# Shaping a nanobody against a PRD domain protein

This site on the PRD domain protein of Anaerotruncus colihominis mixes hydrophobic side chains with amides and charges. A binder must cover the greasy surface without leaving polar groups buried and unpaired.

Target sequence: MTTLDRVKNVEEKMELTPELSASVEKHVPALLEDLEREGVAFDENSGIGFISHAINLVKRLESGEKVNDLGEDVLSQLEKDALNASRKVLEPIEKAYGITLDHSELALVTIHVQAAMMKMKKA

Starting nanobody: QVQLQESGGGLVQAGGSLRLSCAASGSSFFLLSAGWYRQAPGKEREQVAGIKGYRNTNYADSVKGRFTISRDNDTVYLQMNSLKPEDTAVYYCAAKVILLDDNYEKVDYWGQGTQVTVSS

Here is the predicted structure of the unmutated complex.
């Protein structure tokens, strides 16, 4: 199953407009592939969770909606390697939209990345 | 939504050890930080140990060198060594979580407490 296929399987459950689906399919597979290059792999269940979050991130970028502010101190409570990987793989989507993601968006991506990294250590 | 369940309390003789556990469960959350608190009869609740992330720990002076807080995913532990009668209290787990729903709220939760009794 390709990375795009995994994204499409999640999209089917979310009823996206064709325009949003195009943006999702441009960005979300690339995000997963970049994370794999950073050594971060998602299993079936954690992958569904991350892809769902990433789709909603694209949706927020398109709409201008924001997540609740988690406070600036949230980043200091996350693992550095997960945070560094997240910053790196988010650069292309930040460039595409001409923005820098705030600390709350970065934290939420990092939470998924960190959870995946912790599972890999136990495997 | 999220529940904290303490276990591992009980009766132990002075000089003994106990290990408390706090299991966080519920739907769609991320455990950000946690702590152990205690309250003896007639006294105010005090923090004895805290952990932010996995490695950033802090301790009350009265327990330093004897107690160790640690964490494995959504379970938080308190290893209590060289126990003294003055350690007798109800021990509470508290945690700050992020709810991974549409709102991503930070919420504090408390357990119901577990009794630790140290006899001389």
């Amino acid at each position: 199953m390709t990375t795009l296929d995994r994204v499409k399987n999640v999209e089917e459950k979310m009823e996206l407009t064709p325009e949003l689906s195009a943006s999702v399919e441009k960005h979300v597979p690339a995000l997963l592939e970049d994370l794999e290059r950073e050594g971060v792999a998602f299993d079936e269940n954690s992958g569904i969770g991350f892809i769902s979050h990433a789709i909603n991130l694209v949706k927020r970028l398109e709409s201008g909606e924001k997540v609740n502010d988690l406070g600036e101190d949230v980043l200091s409570q996350l693992e550095k390697d997960a945070l560094n990987a997240s910053r790196k793989v988010l650069e292309p989507i930040e460039k595409a939209y001409g923005i820098t993601l705030d600390h709350s968006e970065l934290a939420l991506v990092t939470i998924h990345v960190q959870a995946a990294m912790m599972k890999m250590k136990k495997a | 939504q999220v529940q904290l369940q303490e276990s591992g309390g009980g009766l132990v003789q002075a000089g003994g050890s106990l290990r408390l556990s706090c299991a966080a469960s519920g739907s769609s959350f991320f455990l950000l930080s946690a702590g152990w608190y205690r309250q003896a009869p007639g006294k105010e609740r005090e923090q004895v140990a805290g952990i932010k992330g996995y490695r950033n720990t802090n301790y009350a002076d009265s327990v330093k060198g004897r107690f160790t807080i640690s964490r494995d995913n959504d379970t938080v532990y308190l290893q209590m060594n060289s126990l003294k009668p003055e350690d007798t209290a109800v021990y509470y787990c508290a945690a700050k979580v992020i709810l991974l729903d549409d709102n991503y709220e930070k919420v504090d939760y408390w357990g119901q407490g577990t009794q630790v009794t140290v006899s001389s």

Numbering runs sequentially along each chain, not by an antibody scheme, and every substitution is in the binder. All structures and outcomes are computed, and no experiment backs them.

## Val30 and Trp106

Valine goes in place of Phe30, which contacts target Leu78 and Ile111, and tryptophan in place of Lys106, which pairs with target Asp73 and the Leu70 backbone. If both are made, the binder is predicted to bind worse, so the start remains the current lead. Val30 keeps only Ile111, while Trp106 trades polar bonds for packing, probably a poor exchange.

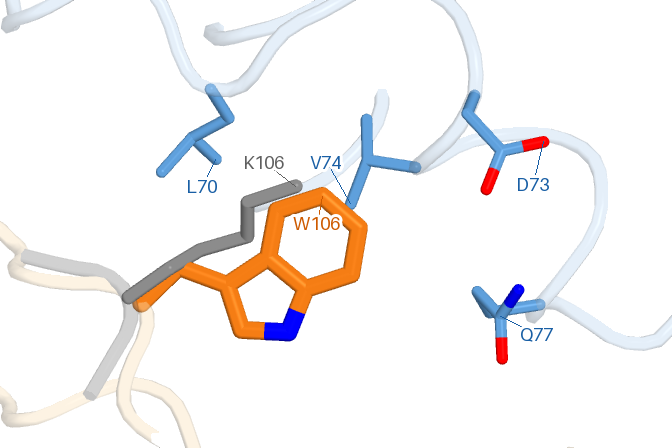
Tryptophan (orange) in place of Lys106 (gray), beside target Leu70, Asp73, Val74 and Gln77 (blue). Here and below, any dashes link polar atoms that lie close in one sampled model; the discussion ignores those that don't recur across predictions.

## Ala54 and Ile104

Alanine goes in place of Tyr54, against target Glu79 and Met118, and isoleucine in place of Tyr104, against target His53 and Leu108. The pair seems to enhance predicted affinity and is kept. Ala54 and Ile104 form backbone hydrogen bonds to target Glu79 and Asn68 respectively, the latter replacing one from binder Asn103. Ile104 also exchanges target His53 for Leu70. Smaller side chains may let the loops settle closer.

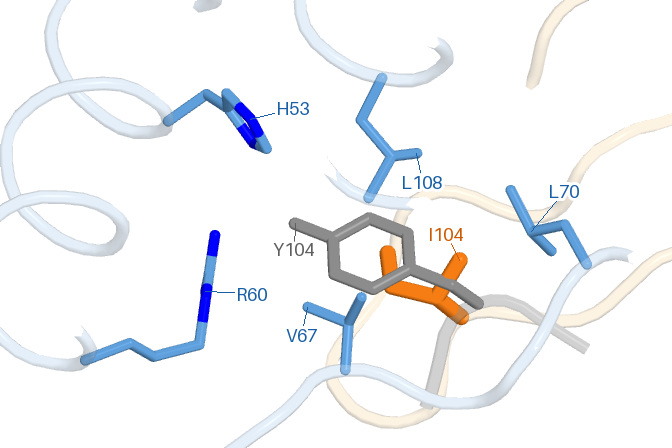
Isoleucine in place of Tyr104, beside target His53, Leu70 and Leu108.

## Lys30 and Lys103

Lysine goes in place of both Phe30, now against target Leu78, Ile111, Gln114 and Ala115, and Asn103, which grazes target Asn68. Engineered into the current lead, they tighten modelled binding and stay. Lys30 lies against target Ile111 and His112, and the Lys103 backbone bonds to Asn68. Binder Leu32 and Leu100 gain packing too, suggesting a broader resettling.

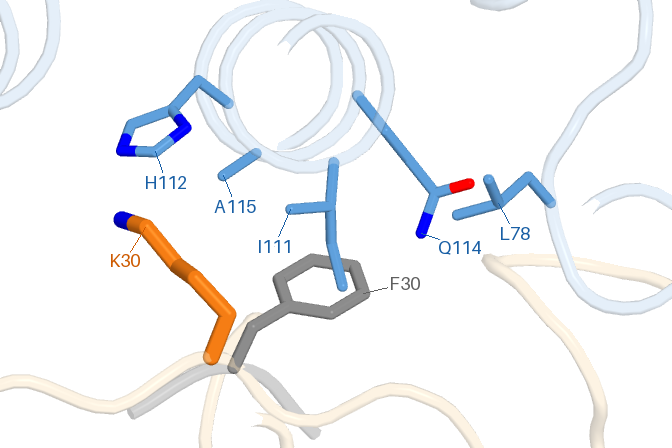
Lysine in place of Phe30, beside target Leu78, Ile111 and His112.

## Phe30 and Ile56

This variant puts phenylalanine in place of Lys30, against target Ile111 and His112, and isoleucine in place of Asn56, which skims target Ser76 and Glu79. With both, the binder is expected to bind far worse. Phe30 regains target Leu78, but Ile56 finds no lasting partner, and binder Leu32 and Ala54 lose packing. The ring may displace its neighbors.

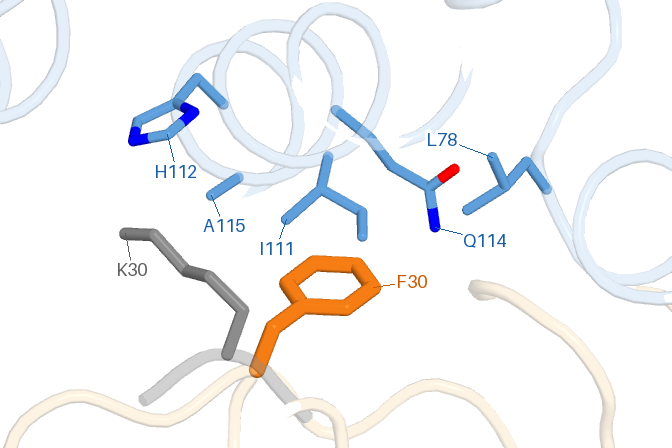
Phenylalanine in place of Lys30, beside target Leu78, Ile111 and His112.

## Trp31 and Ser54

Tryptophan goes in place of Leu31, which grazes target Ile111, and serine in place of Ala54, against target Glu79 and Met118. They seem to diminish predicted affinity. Trp31 remains peripheral, while Ser54 keeps the backbone bond but loses packing against Glu79, perhaps because a hydroxyl fits less well than a methyl.

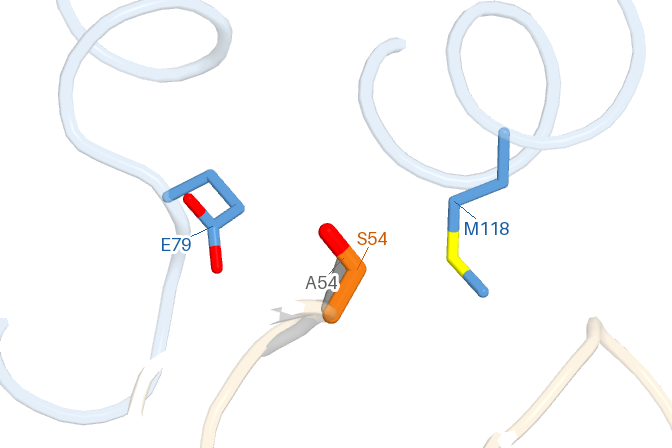
Serine in place of Ala54, beside target Glu79 and Met118.

## Phe31 and Val104

Phenylalanine goes in place of Leu31, near target Ile111, and valine in place of Ile104, against target Val67, Leu70 and Leu108. Together they roughly preserve modelled binding, and the current lead stands. Phe31 scarcely reaches the target, and Val104 covers the same patch, suggesting that either branched aliphatic residue fits.

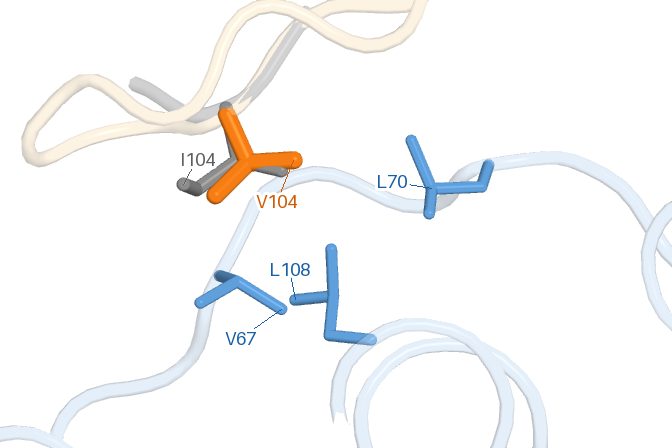
Valine in place of Ile104, beside target Val67, Leu70 and Leu108.

## Ile32 and Tyr56

Isoleucine goes in place of Leu32, nestled among target Val74, Gln77, Leu78 and Ile111, and tyrosine in place of Asn56, near target Ser76 and Glu79. If both are made, predicted binding is far worse. No reliable pose emerges, though isoleucine's branch near the backbone might misfit leucine's niche.

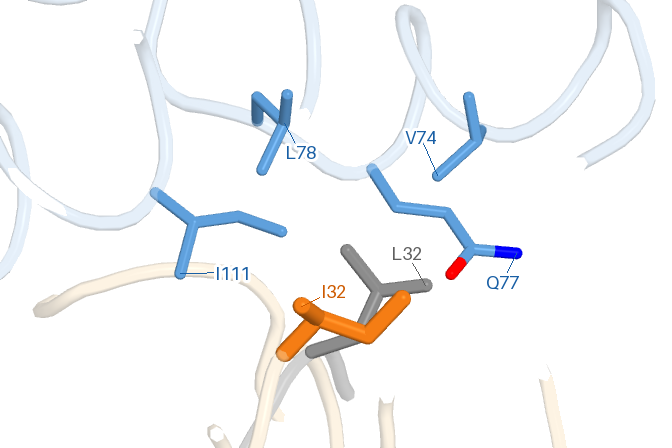
Isoleucine in place of Leu32, beside target Val74, Gln77, Leu78 and Ile111.

## Ile32 and Thr104

Isoleucine in place of Leu32, in that same niche, now accompanies threonine in place of Ile104, against target Val67, Leu70 and Leu108. Predicted affinity falls sharply. The binder again cannot be placed reliably. Suspicion falls on the shared Ile32, but threonine also brings a hydroxyl to a greasy patch.

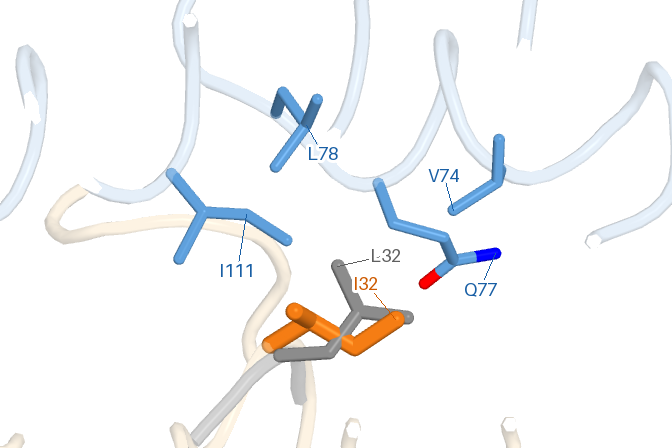
Target Val74, Gln77, Leu78 and Ile111 around isoleucine in place of Leu32.

## Leu52 and Lys53

Leucine goes in place of Lys52, which rests on target Gln77, and lysine in place of Gly53, bonded to it backbone to backbone. In the current lead, they greatly loosen modelled binding. The pose is uncertain; plausibly, the close backbone approach leaves no room for lysine.

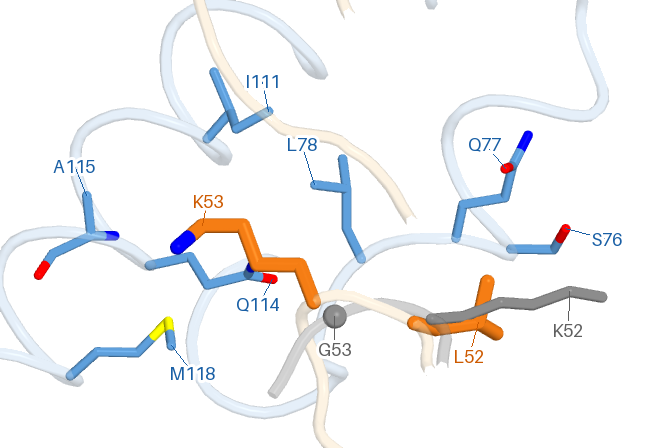
Leucine and lysine in place of Lys52 and Gly53, overlaid on the earlier pose near target Ser76, Gln77 and Leu78.

## Glu52 and Asn103

Glutamate goes in place of Lys52, against target Gln77, and asparagine in place of Lys103, whose backbone bonds to target Asn68. With both, the binder is expected to bind far worse. There is no trustworthy pose, but a carboxylate may be unwelcome along this acidic stretch of target.

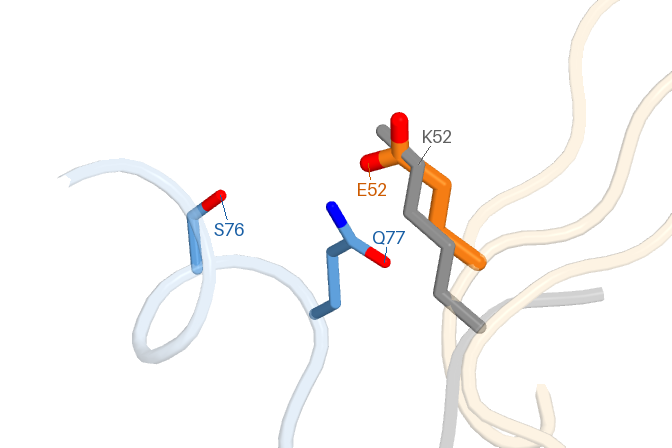
Glutamate in place of Lys52, beside target Ser76 and Gln77.

## Ile31 and Arg107

Isoleucine goes in place of Leu31, which grazes target Ile111, and arginine in place of Val107, which has no lasting target partner. They seem to enhance predicted affinity and are kept. Neither gains a contact. Binder Lys30 and Asn73 now engage target Ala115, but they also do so in the Phe31 variant, so contacts leave the gain unexplained.

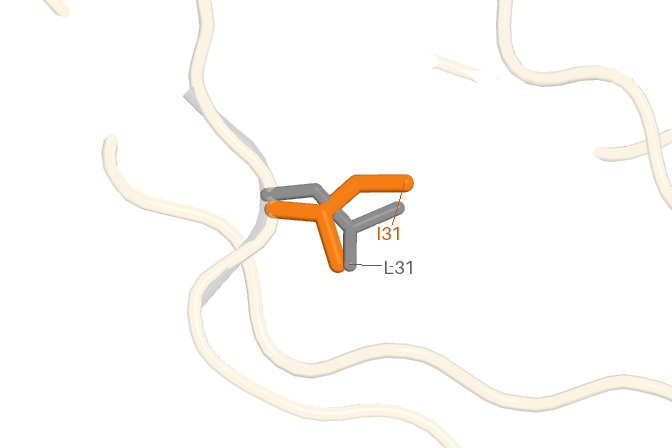
Isoleucine in place of Leu31, with no target residue near enough to draw.

## Gly55 and Arg106

Glycine goes in place of Arg55, salt-bridged to target Glu79 and Asp81, and arginine in place of Lys106, partner of target Leu70 and Asp73. Engineered into the current lead, they loosen modelled binding. Arg106 reproduces lysine's contacts while Gly55 only brushes Glu79, making the lost salt bridges the likelier cause.

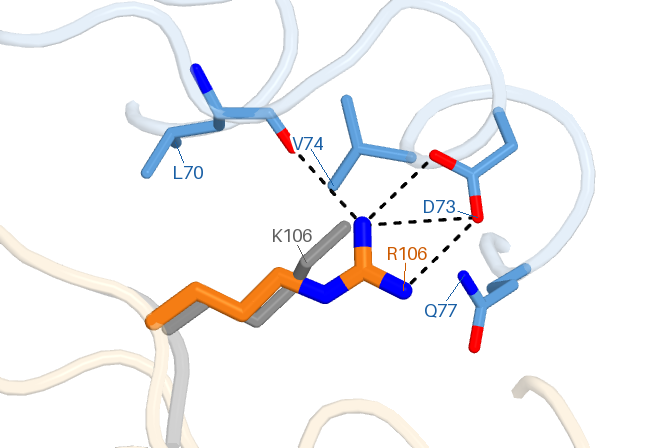
Arginine in place of Lys106, beside target Leu70 and Asp73.

## Lys55 and Ser98

This variant puts lysine in place of Arg55, paired with target Glu79 and Asp81, and serine in place of Ile98, against target Leu70. If both are made, predicted binding is far worse. Without a dependable pose, lysine's different geometry and the loss of hydrophobic cover both remain possible causes.

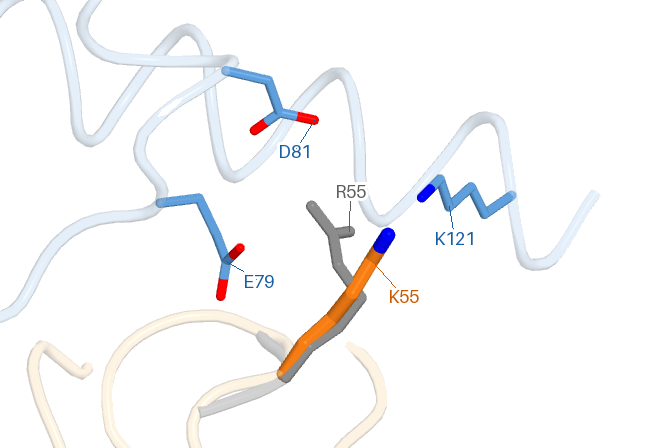
Lysine in place of Arg55, overlaid on the earlier pose near target Glu79, Asp81 and Lys121.

## Gln54 and Glu96

Glutamine goes in place of Ala54, against target Glu79 and Met118, and glutamate in place of Lys96, which skims target Gln77. They seem to diminish predicted affinity greatly. Glu96 hydrogen-bonds to Gln77, but Gln54 loses Glu79, and binder Leu32 loses target Gln77 and Leu78. The new bond apparently cannot repay those losses.

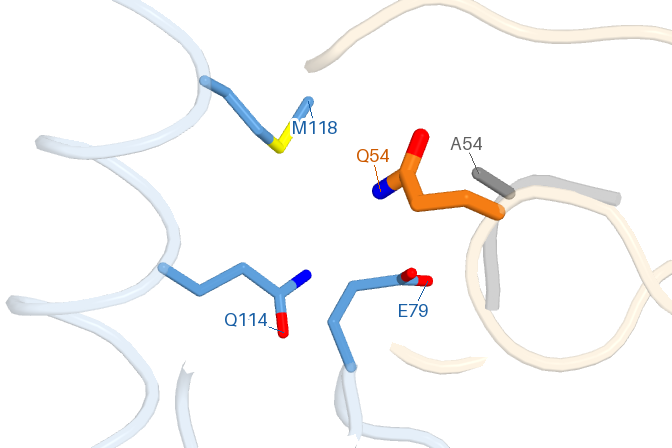
Glutamine in place of Ala54 near target Glu79, Gln114 and Met118, with the old binder overlaid on the new pose.

## Ile30 and Gly33

Isoleucine goes in place of Lys30, against target Ile111 and Ala115, and glycine in place of Ser33, hydrogen-bonded to target Gln77. Together they greatly loosen modelled binding. Ile30 keeps only Ile111, and Gly33 loses the bond. Binder Leu100 and Ile104 also shed contacts, suggesting that the disturbance spreads from CDR1 to CDR3.

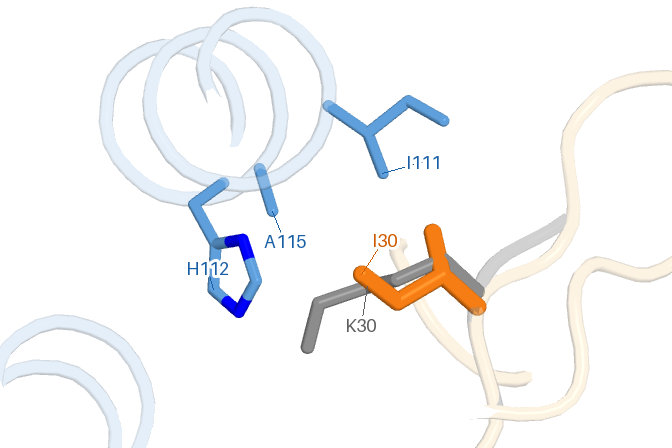
Isoleucine in place of Lys30, beside target Ile111, His112 and Ala115.

## Leu54 and Tyr104

Leucine goes in place of Ala54, against target Glu79 and Met118, and tyrosine in place of Ile104, against target Val67, Leu70 and Leu108. With both, the binder is expected to bind worse. Leu54 adds target Gln114, while Tyr104 reaches target His53 but gives up Leu70 and the Asn68 bond. Bulk may hold the loops away.

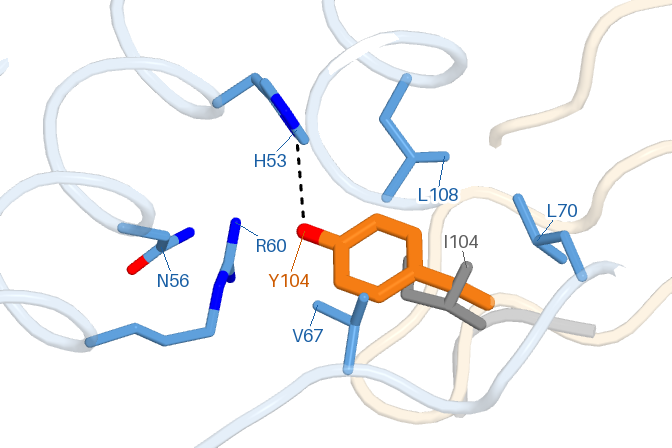
Tyrosine in place of Ile104, beside target His53, Val67, Leu70 and Leu108.

## Ser53 and Phe100

Serine goes in place of Gly53, backbone-bonded to target Gln77, and phenylalanine in place of Leu100, against target His112. They seem to diminish predicted affinity. Phe100 packs more widely and Ser53 bonds to target Glu79. However, binder positions 33 and 53 lose their Gln77 bonds and Ala54 loses its packing, which probably outweighs the gains.

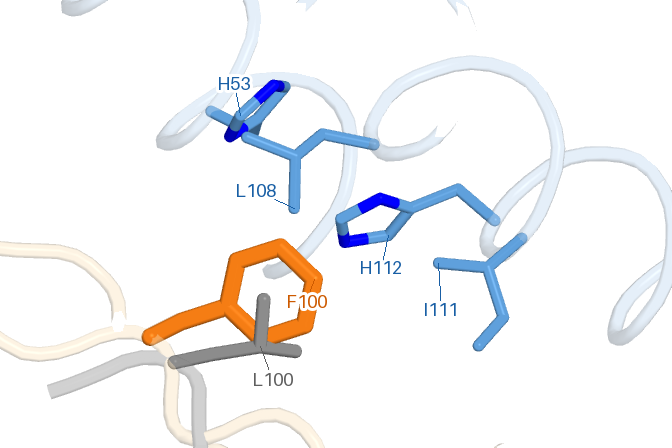
Phenylalanine in place of Leu100, beside target His53, Leu108, Ile111 and His112.

## What this target wants

The best design carries Lys30, Ile31, Ala54, Lys103, Ile104 and Arg107. It is predicted to bind far better than the start, with a confidently modelled interface.

Final sequence: QVQLQESGGGLVQAGGSLRLSCAASGSSFKILSAGWYRQAPGKEREQVAGIKGARNTNYADSVKGRFTISRDNDTVYLQMNSLKPEDTAVYYCAAKVILLDDKIEKRDYWGQGTQVTVSS

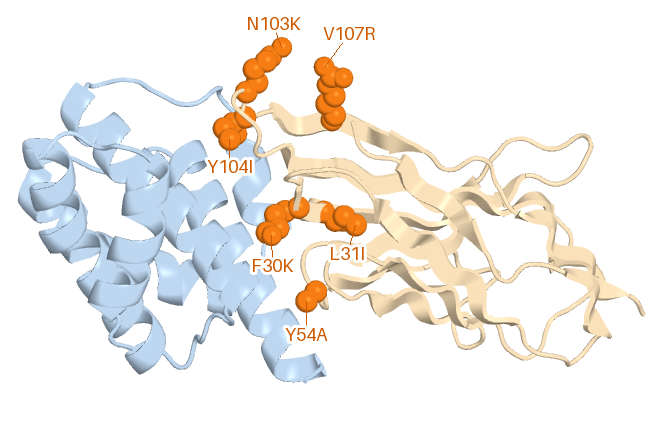
The final complex, with the target pale blue, the binder pale orange and substituted side chains as orange spheres.

Substitutions come in pairs, so individual preferences are inferences. The predictions favor aliphatic side chains on the hydrophobic surface: binder Leu32 against target Val74, Leu78 and Ile111, Ile98 against target Leu70, and isoleucine or valine at 104. Lysine is favored at 30, perhaps because its stem packs while its tip stays solvated.

They also favor small binder residues, Ser33, Gly53 and Ala54, hydrogen-bonding to target Gln77 and Glu79, with Lys52 alongside. Complementary charges complete the interface: binder Arg55 meets target Glu79 and Asp81, binder Lys106 meets target Asp73, and framework Asp72 meets target Lys122.

The predictions argue against enlarging binder positions 53 and 54, putting tyrosine at 104, disturbing Leu32, or giving up salt bridges, even when extra packing is on offer.